# Sequential redesign of a nanobody against YusV

The target is YusV, a probable ATP-binding protein of a siderophore transport system from Bacillales; the binder is a nanobody. Residues are numbered sequentially along each chain.

Target sequence: MLEVKDIEVSYDGITNVVDHVSFSIDRPALVGILGPNGAGKSTLIKGMLKLIPSKGELFFRGQPLKKMQKEVAYVEQKSAIDYTFPITVRECVSLGLYPKLRLMQKLTKKHWQQVDAALEKVKMVEYKNRQIGELSGGQFQRVLIARTLVQEASLIFLDEPFVGIDATSEKIIMDILRSFRDEGKMIMIVHHDLGKVDHYFDEIIMMDKKLIAYGPTKETFVQSNIIGTYGAALGLGVL

Starting nanobody: QVQLQESGGGLVQAGGSLRLSCAASGNFLRLLVMGWYRQAPGKEREFVAAIFIDGDAKYADSVKGRFTISRDNAKNTVYLQMNSLKPEDTAVYYCASGLAGYWGQGTQVTVSS

Co-folded model of the target and the binder:
């Protein structure tokens, strides 16, 4: 279903930040990308999606990435987004419609109804006219999920979506992501906290510049792989 | 990857006009909303104008009626027409890709009294 072949990213042409990462996932899943800070987790996603110069290829349902750009959603870390940009919640969500629309197309009443329905699913419809800069981190993350909802993507990447959010927002987001998986979508999540890995993910990818281990969470999230991935951080006096 | 390059800045007398350009390249999905910010010496960067892919525009109150933002989606270029310029419009003007956080290097606009 998802095949990732030999992803390599170097910013200086000498040192690989992501070093020949390959893996495959055969079924729809919630997949966690795990590793220490500086492991190249976000860089791997950007390299896979060709958002930065990279070597290697991604195939989804047998199709190369360049033939399926409209089916891919990428939700960046909240810290990478300009909250001062003066758009409303409703306008932000509406941007998710454009991957499957003609350029310059005006949004119809039906499109705005889709936006409002997505906002209702994330429990943010009453905020639709609020500026995004006025939202809490959890509220804004829910708005970003609503934008993903309206895109109707089949392959979804989220970069640290749970950082700095409240428990209510976490539950709402997780329920939606599980619904996506149950509909046959593939969800890839960069995640740094080890405390809820079994709760969140069906499968995991553990990396530190290179692939260390990947597979079903129950079989892969084990002490030997954790030490092999985080050993440098554990050696600083945590052990 | 998105790259943004501003041009069209310069020195102009108060009451005059300038037209800034921002040539964009990269993934169009990160260019759905584009805009202009400015930063005067010793001040924080402030919003000036934004334009959606469908042509809808927004303006800071300080520039409404004087500045017009437009875009040519075929060329991936955004324009800022600045009329009735005032000395307080003096700043470095930055092109930005809305929510995506990409910035140009900036172009200097200086309005002399």
């Amino acid at each position: 279903m998802l095949e990732v072949k030999d992803i390599e990213v170097s910013y200086d042409g000498i040192t690989n930040v992501v070093d020949h990462v390959s893996f495959s996932i055969d079924r729809p899943a919630l997949v966690g990308i795990l590793g220490p800070n500086g492991a190249g987790k976000s860089t791997l996603i950007k390299g896979m999606l060709k958002l930065i110069p990279s070597k290697g290829e991604l195939f989804f349902r047998g199709q190369p990435l360049k033939k399926m750009q409209k089916e891919v959603a990428y939700v960046e870390q909240k810290s990478a987004i300009d909250y001062t940009f003066p758009i409303t919640v409703r306008e932000c969500v509406s941007l998710g419609l454009y991957p499957k629309l003609r350029l310059m197309q005006k949004l119809t009443k039906k499109h705005w109804q889709q936006v409002d329905a997505a906002l209702e699913k994330v429990k943010m419809v009453e905020y639709k006219n609020r500026q995004i800069g006025e939202l809490s981190g959890g509220q804004f993350q829910r708005v970003l999920i609503a934008r993903t909802l309206v895109q109707e993507a089949s392959l979804i990447f989220l970069d640290e979506p749970f950082v700095g959010i409240d428990a209510t927002s976490e539950k709402i987001i997780m329920d939606i992501l599980r619904s996506f998986r149950d509909e046959g979508k593939m969800i890839m999540i960069v995640h740094h906290d080890l405390g809820k890995v079994d709760h969140y993910f069906d499968e995991i990818i553990m990396m530190d510049k290179k692939l260390i281990a990947y597979g079903p969470t129950k079989e892969t999230f084990v002490q030997s792989n954790i030490i092999g991935t985080y050993g440098a951080a554990l050696g600083l006096g945590v052990l | 990857q998105v790259q943004l390059q501003e041009s069209g800045g310069g020195l102009v007398q108060a009451g005059g006009s300038l037209r800034l350009s921002c040539a964009a390249s990269g993934n169009f999905l990160r260019l759905l909303v584009m805009g202009w910010y400015r930063q005067a010496p010793g001040k924080e960067r402030e919003f000036v104008a934004a334009i959606f892919i469908d042509g809808d525009a927004k303006y800071a109150d300080s520039v409404k009626g004087r500045f017009t933002i437009s875009r040519d989606n075929a060329k991936n270029t955004v324009y800022l027409q600045m009329n009735s310029l005032k000395p307080e419009d003096t700043a470095v003007y930055y092109c930005a890709s809305g929510l995506a956080g990409y910035w140009g290097q900036g172009t200097q606009v200086t309005v002399s009294s």

Every structure and every change in binding described here is computed by a model that scores predicted interfaces; nothing has been measured.

## 1. Candidate V33T/G98Y/L99K

Three mutations are made in the starting nanobody. V33 (CDR1) lies against the target's F85 and L95, G98 (CDR3) makes slight contact with D82 and F85, and L99 (CDR3) sits among I81, F85 and I87. The modelled interface deteriorates sharply, and the start remains the running best. The model finds no reliable placement, so no new contacts can be read. Lysine's charge probably suits the hydrophobic surroundings of position 99 poorly, though the three effects cannot be separated.

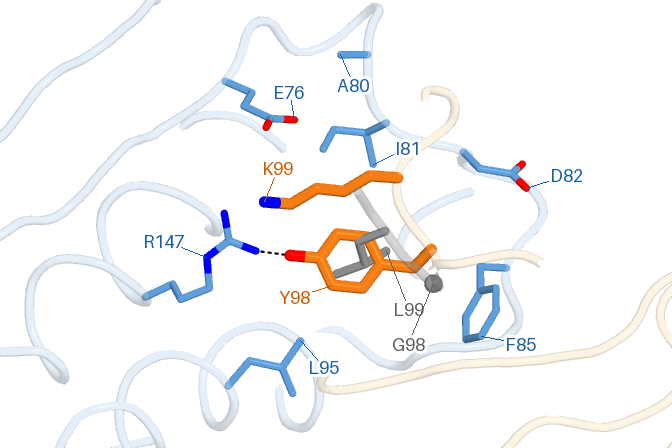
Close-up of G98Y/L99K, with old side chains in gray, new ones in orange and target residues, including F85 and L95, in blue. The close-ups each come from a single predicted structure, whose polar contacts are dashed; a bond that most other predictions lack is treated as absent in the text.

## 2. Candidate G101V

G101, in CDR3, has only a faint contact with the target's A80. With valine there, the modelled interface improves, and G101V is carried forward. V101 now rests against A80 and I81, and L99 pairs backbone to backbone with the target's D82. As the only mutation, G101V accounts for the gain, probably because valine offers a hydrophobic side chain where glycine has none.

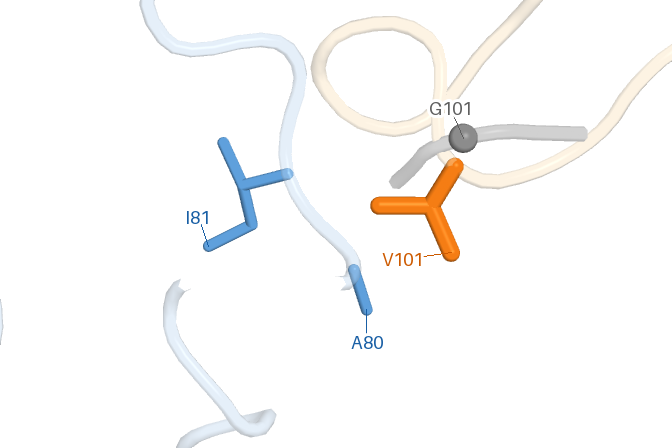
Close-up of G101V with target residues A80 and I81.

## 3. Candidate F28N/K58M

F28 (CDR1) lightly meets the target's Y98. K58 (CDR2) uses its side chain twice, in a hydrogen bond to the backbone of P86 and a salt bridge with E91. The pair is strongly disfavored by the calculation and is dropped. No dependable pose emerges. Methionine is uncharged and cannot replace the salt bridge to E91, a likely part of the loss, but F28N may contribute too.

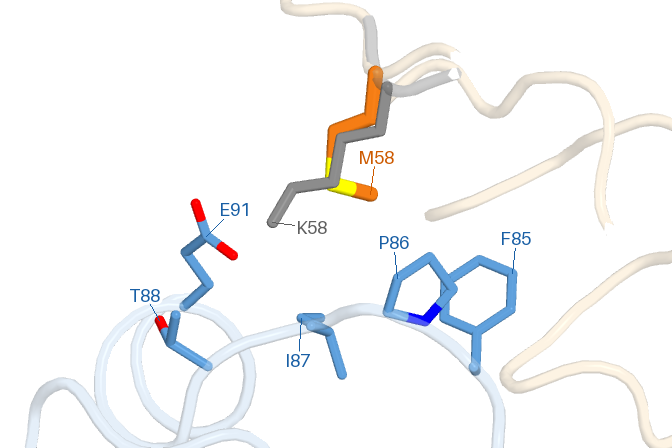
Close-up of K58M with target residues including P86 and E91.

## 4. Candidate V33F/D54F

V33 again faces the target's F85 and L95, while D54 (CDR2) contacts K106 and hydrogen-bonds to it through its own backbone. Placing phenylalanine at both positions makes the modelled interface much worse, so the running best stands. The complex has no trustworthy placement to inspect. Phenylalanine is much larger than valine or aspartate, and crowding is a plausible cause, but neither mutation is tested alone.

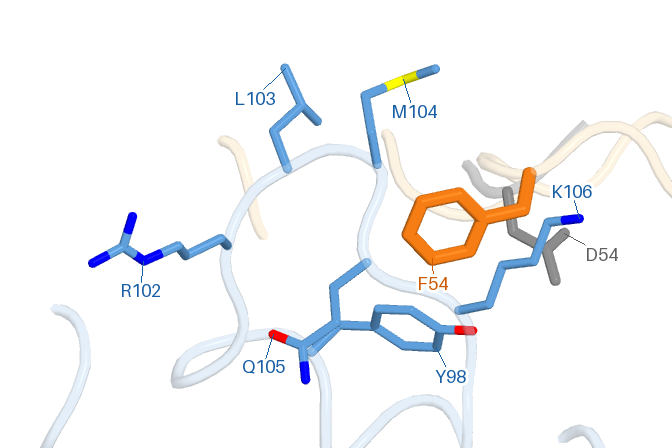
Close-up of D54F with target residues including Y98 and K106.

## 5. Candidate V101P

The valine gained at position 101 touches the target's A80 and I81; here proline replaces it. The calculation hardly distinguishes the two, and V101 is kept. P101 retains only a slight contact with A80. Elsewhere, L99 reaches the target's L95 and D54 hydrogen-bonds to Y98, while A100 loses D82. These gains may offset the weaker contact at 101.

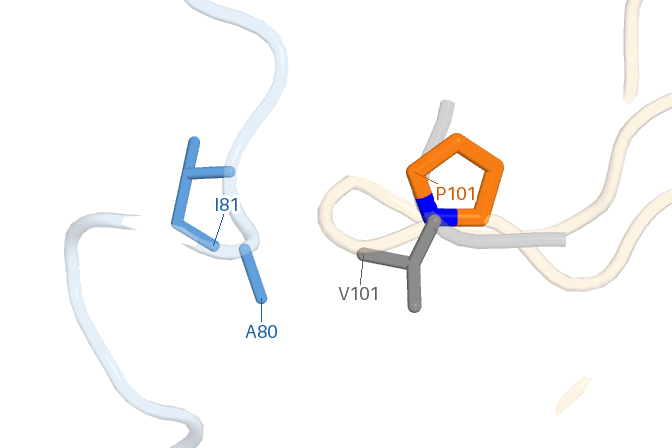
Close-up of V101P with target residues A80 and I81.

## 6. Candidate L29N

L29, in CDR1, lies against the target's P99. Its replacement by asparagine is favored by the calculation, and L29N joins the running best. N29 still meets P99, so its own contacts do not explain the gain. Nearby, N27 now touches the target's L51, and the side chain of R30 hydrogen-bonds to the backbone of Y74; whether these shifts drive the improvement is uncertain.

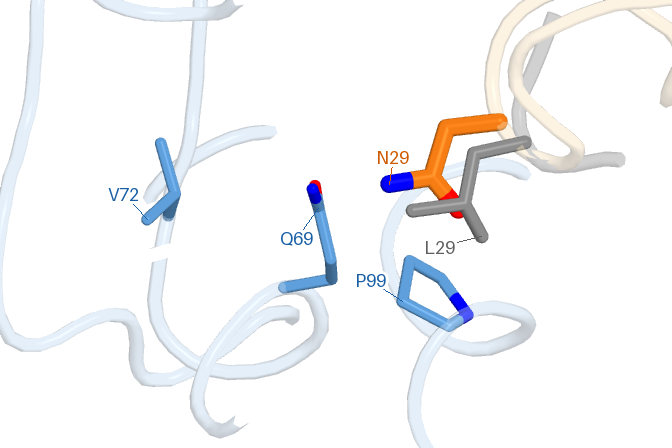
Close-up of L29N with target residues Q69, V72 and P99.

## 7. Candidate F28G/R30Q/V33I

All three mutations fall in CDR1. F28 contacts the target's L103, R30 holds Y74 and forms a salt bridge with E76, and V33 sits by F85 and L95. The modelled interface deteriorates, and none of the three is kept. G28 has no lasting contact and Q30 only grazes L51, whereas I33 keeps both of valine's partners. Neutral glutamine cannot form the salt bridge to E76, which probably hurts, though the loss of F28 may matter as well.

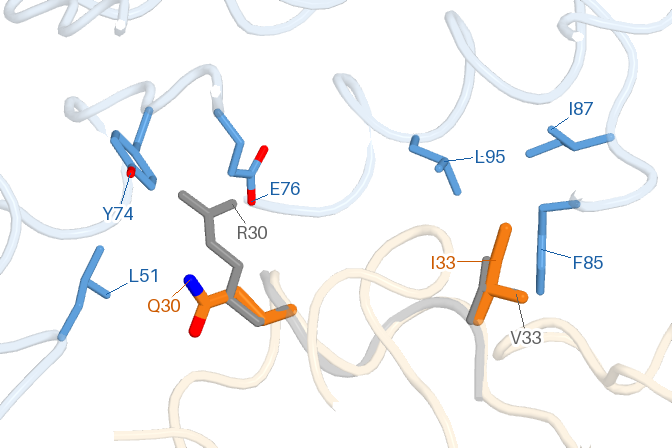
Close-up of R30Q/V33I with target residues including E76, F85 and L95.

## 8. Candidate F52L/K58R

Both mutations are in CDR2. F52 lies against the target's I87 and L95; K58 binds the backbone of P86 and the acid of E91. Together the changes improve the modelled interface and become part of the running best. L52 now contacts E91 instead, while R58 keeps every partner that lysine had. Arginine preserves the positive charge opposite E91, which fits the result, but the contacts do not show which mutation brings the gain.

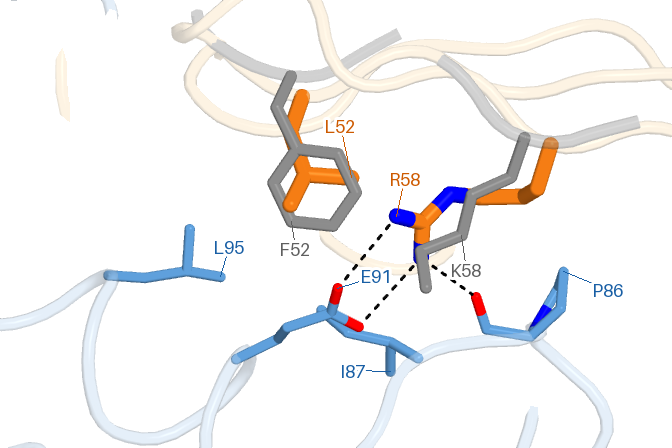
Close-up of F52L/K58R with target residues including P86 and E91.

## 9. Candidate L32D/Y102F

L32 (CDR1) sits against the target's L95 and Y98, and Y102 (CDR3) hydrogen-bonds to E76. This double change is disfavored by the calculation and goes no further. D32 keeps L95 but loses Y98, and F102 has no steady partner. A charged aspartate is probably a poor match for the hydrophobic side of L95, although the part played by Y102F remains open.

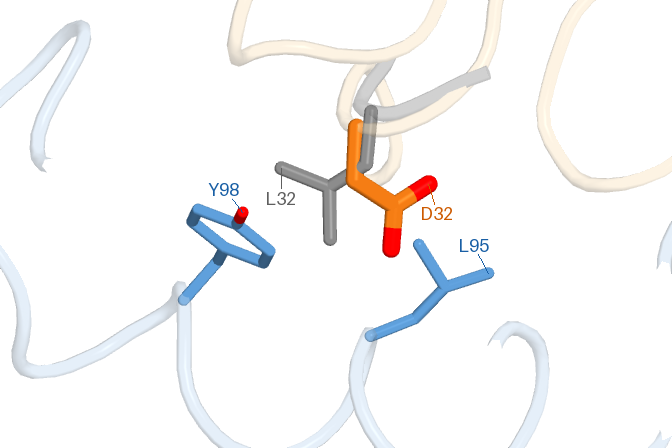
Close-up of L32D with target residues L95 and Y98.

## 10. Candidate L31F/G98M/L99M

L31 (CDR1) and G98 (CDR3) have no steady contact with the target. L99 touches I81, F85 and I87 and pairs through its backbone with D82. The modelled interface improves, and all three mutations are carried forward. M99 keeps D82, F85 and I87 and exchanges I81 for L95; M98 lightly meets L95 and R147; F31 still touches nothing. Methionine's long, flexible, hydrophobic side chain plausibly suits this surface, but the gain belongs to the trio.

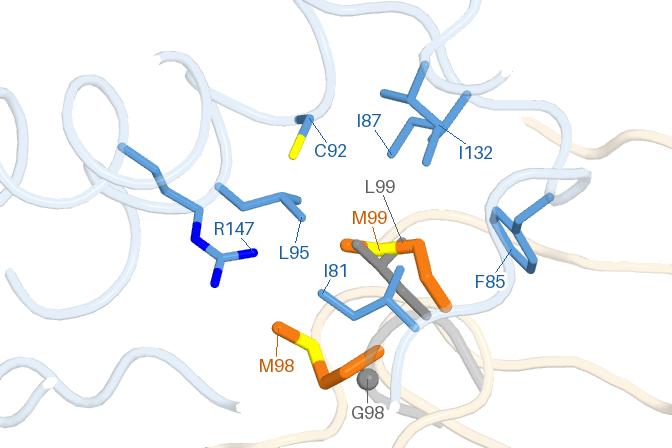
Close-up of G98M/L99M with target residues including F85, I87 and L95.

## 11. Candidate R58N

R58 contacts the target's P86, hydrogen-bonds to that residue's backbone and forms a salt bridge with E91. Changing it alone to asparagine weakens the modelled interface, so arginine stays. N58 retains only the contact with P86. The likely reason is that asparagine, short and neutral, cannot form the salt bridge to E91.

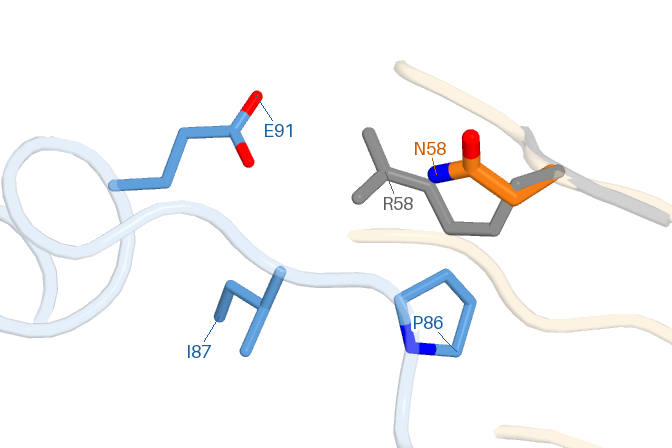
Close-up of R58N with target residues P86, I87 and E91.

## 12. Candidate R30V/A100V

R30 touches the target's L51, hydrogen-bonds to the backbone of Y74 and forms a salt bridge with E76, despite lying near the like charge of R147. A100 (CDR3) only skims A80 and D82. The double mutation is heavily disfavored by the calculation and is set aside. V30 is left with a faint contact to L51, and V100 meets E76. Valine cannot pair with that acid as arginine does, a probable cause, though A100V is not tested separately.

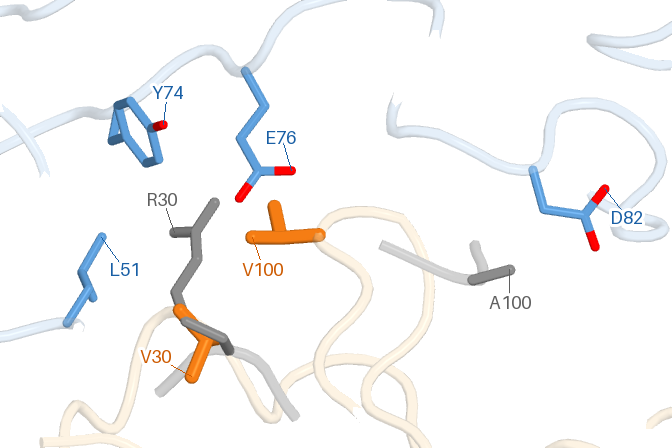
Close-up of R30V/A100V with target residues including Y74 and E76.

## 13. Candidate D54W/R58H

D54 now only brushes the target's Y98, while R58 holds P86 and E91. With both replaced, the modelled interface deteriorates greatly, and the running best is unchanged. The binder shifts on the target. W54 gains S94, Y98 and L107, and H58 still hydrogen-bonds to E91 and the backbone of P86, but N27 loses L49 and Q69. The bulk of tryptophan may force the shift, though R58H could share the blame.

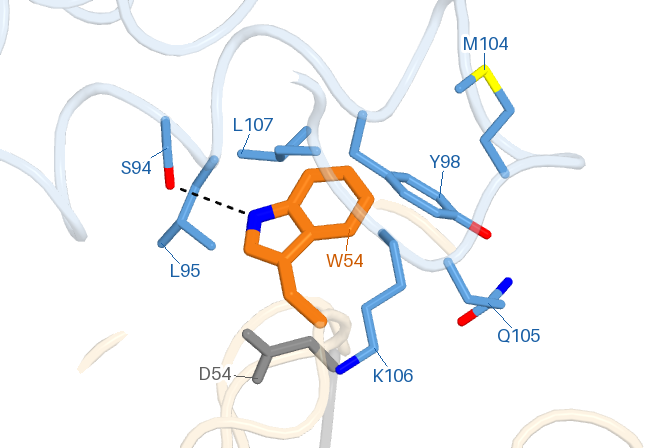
Close-up of D54W with target residues including S94, Y98 and L107.

## 14. Candidate L32V/V33I

L32 lies against the target's L95 and Y98, and its neighbor V33 against F85 and L95. Exchanging their sizes in this way is disfavored by the calculation, and neither mutation is kept. Both new residues hold the same partners as before. Elsewhere, L52 loses E91 and V101 loses A80, while M99 gains I81 and C92. The small changes in size may disturb these neighbors, but the contacts give no firm explanation.

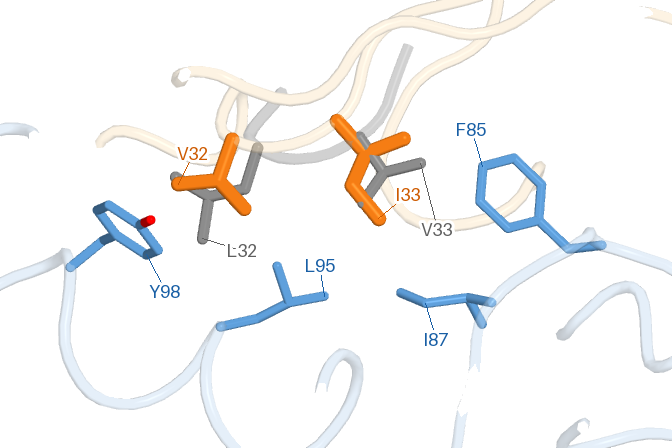
Close-up of L32V/V33I with target residues F85, I87, L95 and Y98.

## 15. Candidate Y102W

Y102 contacts the target's E76 and hydrogen-bonds to it. Tryptophan in its place leaves the modelled interface essentially level, so tyrosine is retained. W102 leaves E76 and lies against L51 instead. Its large aromatic surface on leucine may compensate for the lost hydrogen bond.

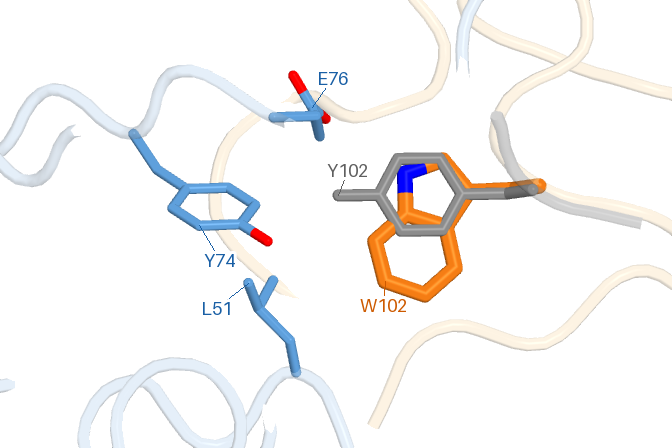
Close-up of Y102W with target residues L51, Y74 and E76.

## 16. Candidate R30Y/L52K

R30 keeps its contacts with the target's L51, Y74 and E76, and L52 touches E91. Replacing both produces no clear change in the modelled interface, and the running best stands. Y30 rests on L51 and Y74, while K52 makes only slight contact with E91 and S94. The aromatic contact of Y30 may offset the lost salt bridge to E76.

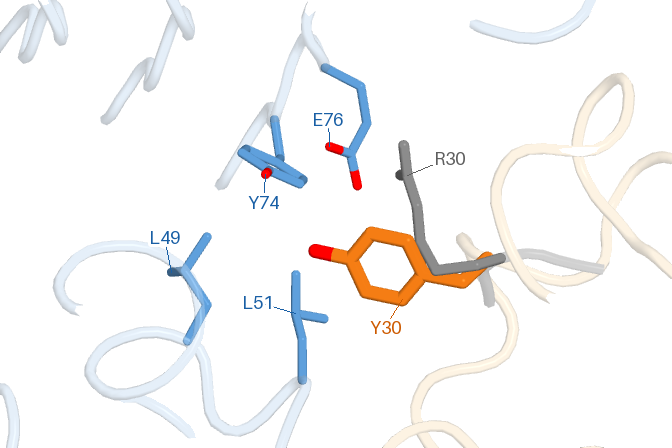
Close-up of R30Y with target residues L49, L51, Y74 and E76.

## 17. The final design and what the target wants

The best design overall is the one reached with L31F/G98M/L99M, which also carries G101V, L29N and F52L/K58R. Its modelled interface is far better than that of the start.

Final nanobody: QVQLQESGGGLVQAGGSLRLSCAASGNFNRFLVMGWYRQAPGKEREFVAAILIDGDARYADSVKGRFTISRDNAKNTVYLQMNSLKPEDTAVYYCASMMAVYWGQGTQVTVSS

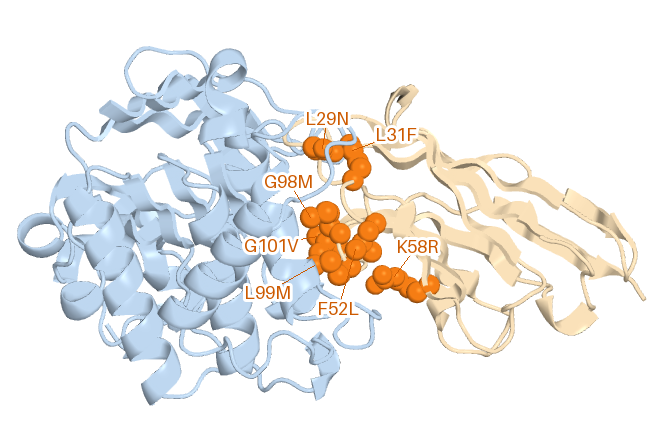
The whole final complex, with the target in pale blue, the binder in pale orange and the side chains that differ from the start as orange spheres.

The predictions favor a hydrophobic center flanked by charged and polar contacts. In CDR3, position 99 should be hydrophobic to meet the target's F85, I87 and L95: methionine appears in a favored trio, lysine in a strongly disfavored one. Valine at 101 is the clearest gain, since it is tested alone against glycine; proline does about as well.

In CDR1, L32 and V33 face the target's F85, L95 and Y98. Every candidate that alters either residue loses, always in combination, so keeping both is the cautious choice. The same holds for F28. Asparagine at 29 is favored on its own, for reasons the contacts leave unclear.

Position 58 needs a long, positively charged side chain for the target's E91 and P86. Arginine serves well, and its loss to asparagine alone is harmful. R30 answers the acid of E76; glutamine and valine appear there only in losing combinations, while tyrosine seems tolerated. At 102, tyrosine and tryptophan are nearly equivalent.

What to avoid, as far as these predictions go, is a charge at 32 or 99, a neutral replacement at 58, and a bulky aromatic at 54, where both attempts fail badly, though each alongside another mutation.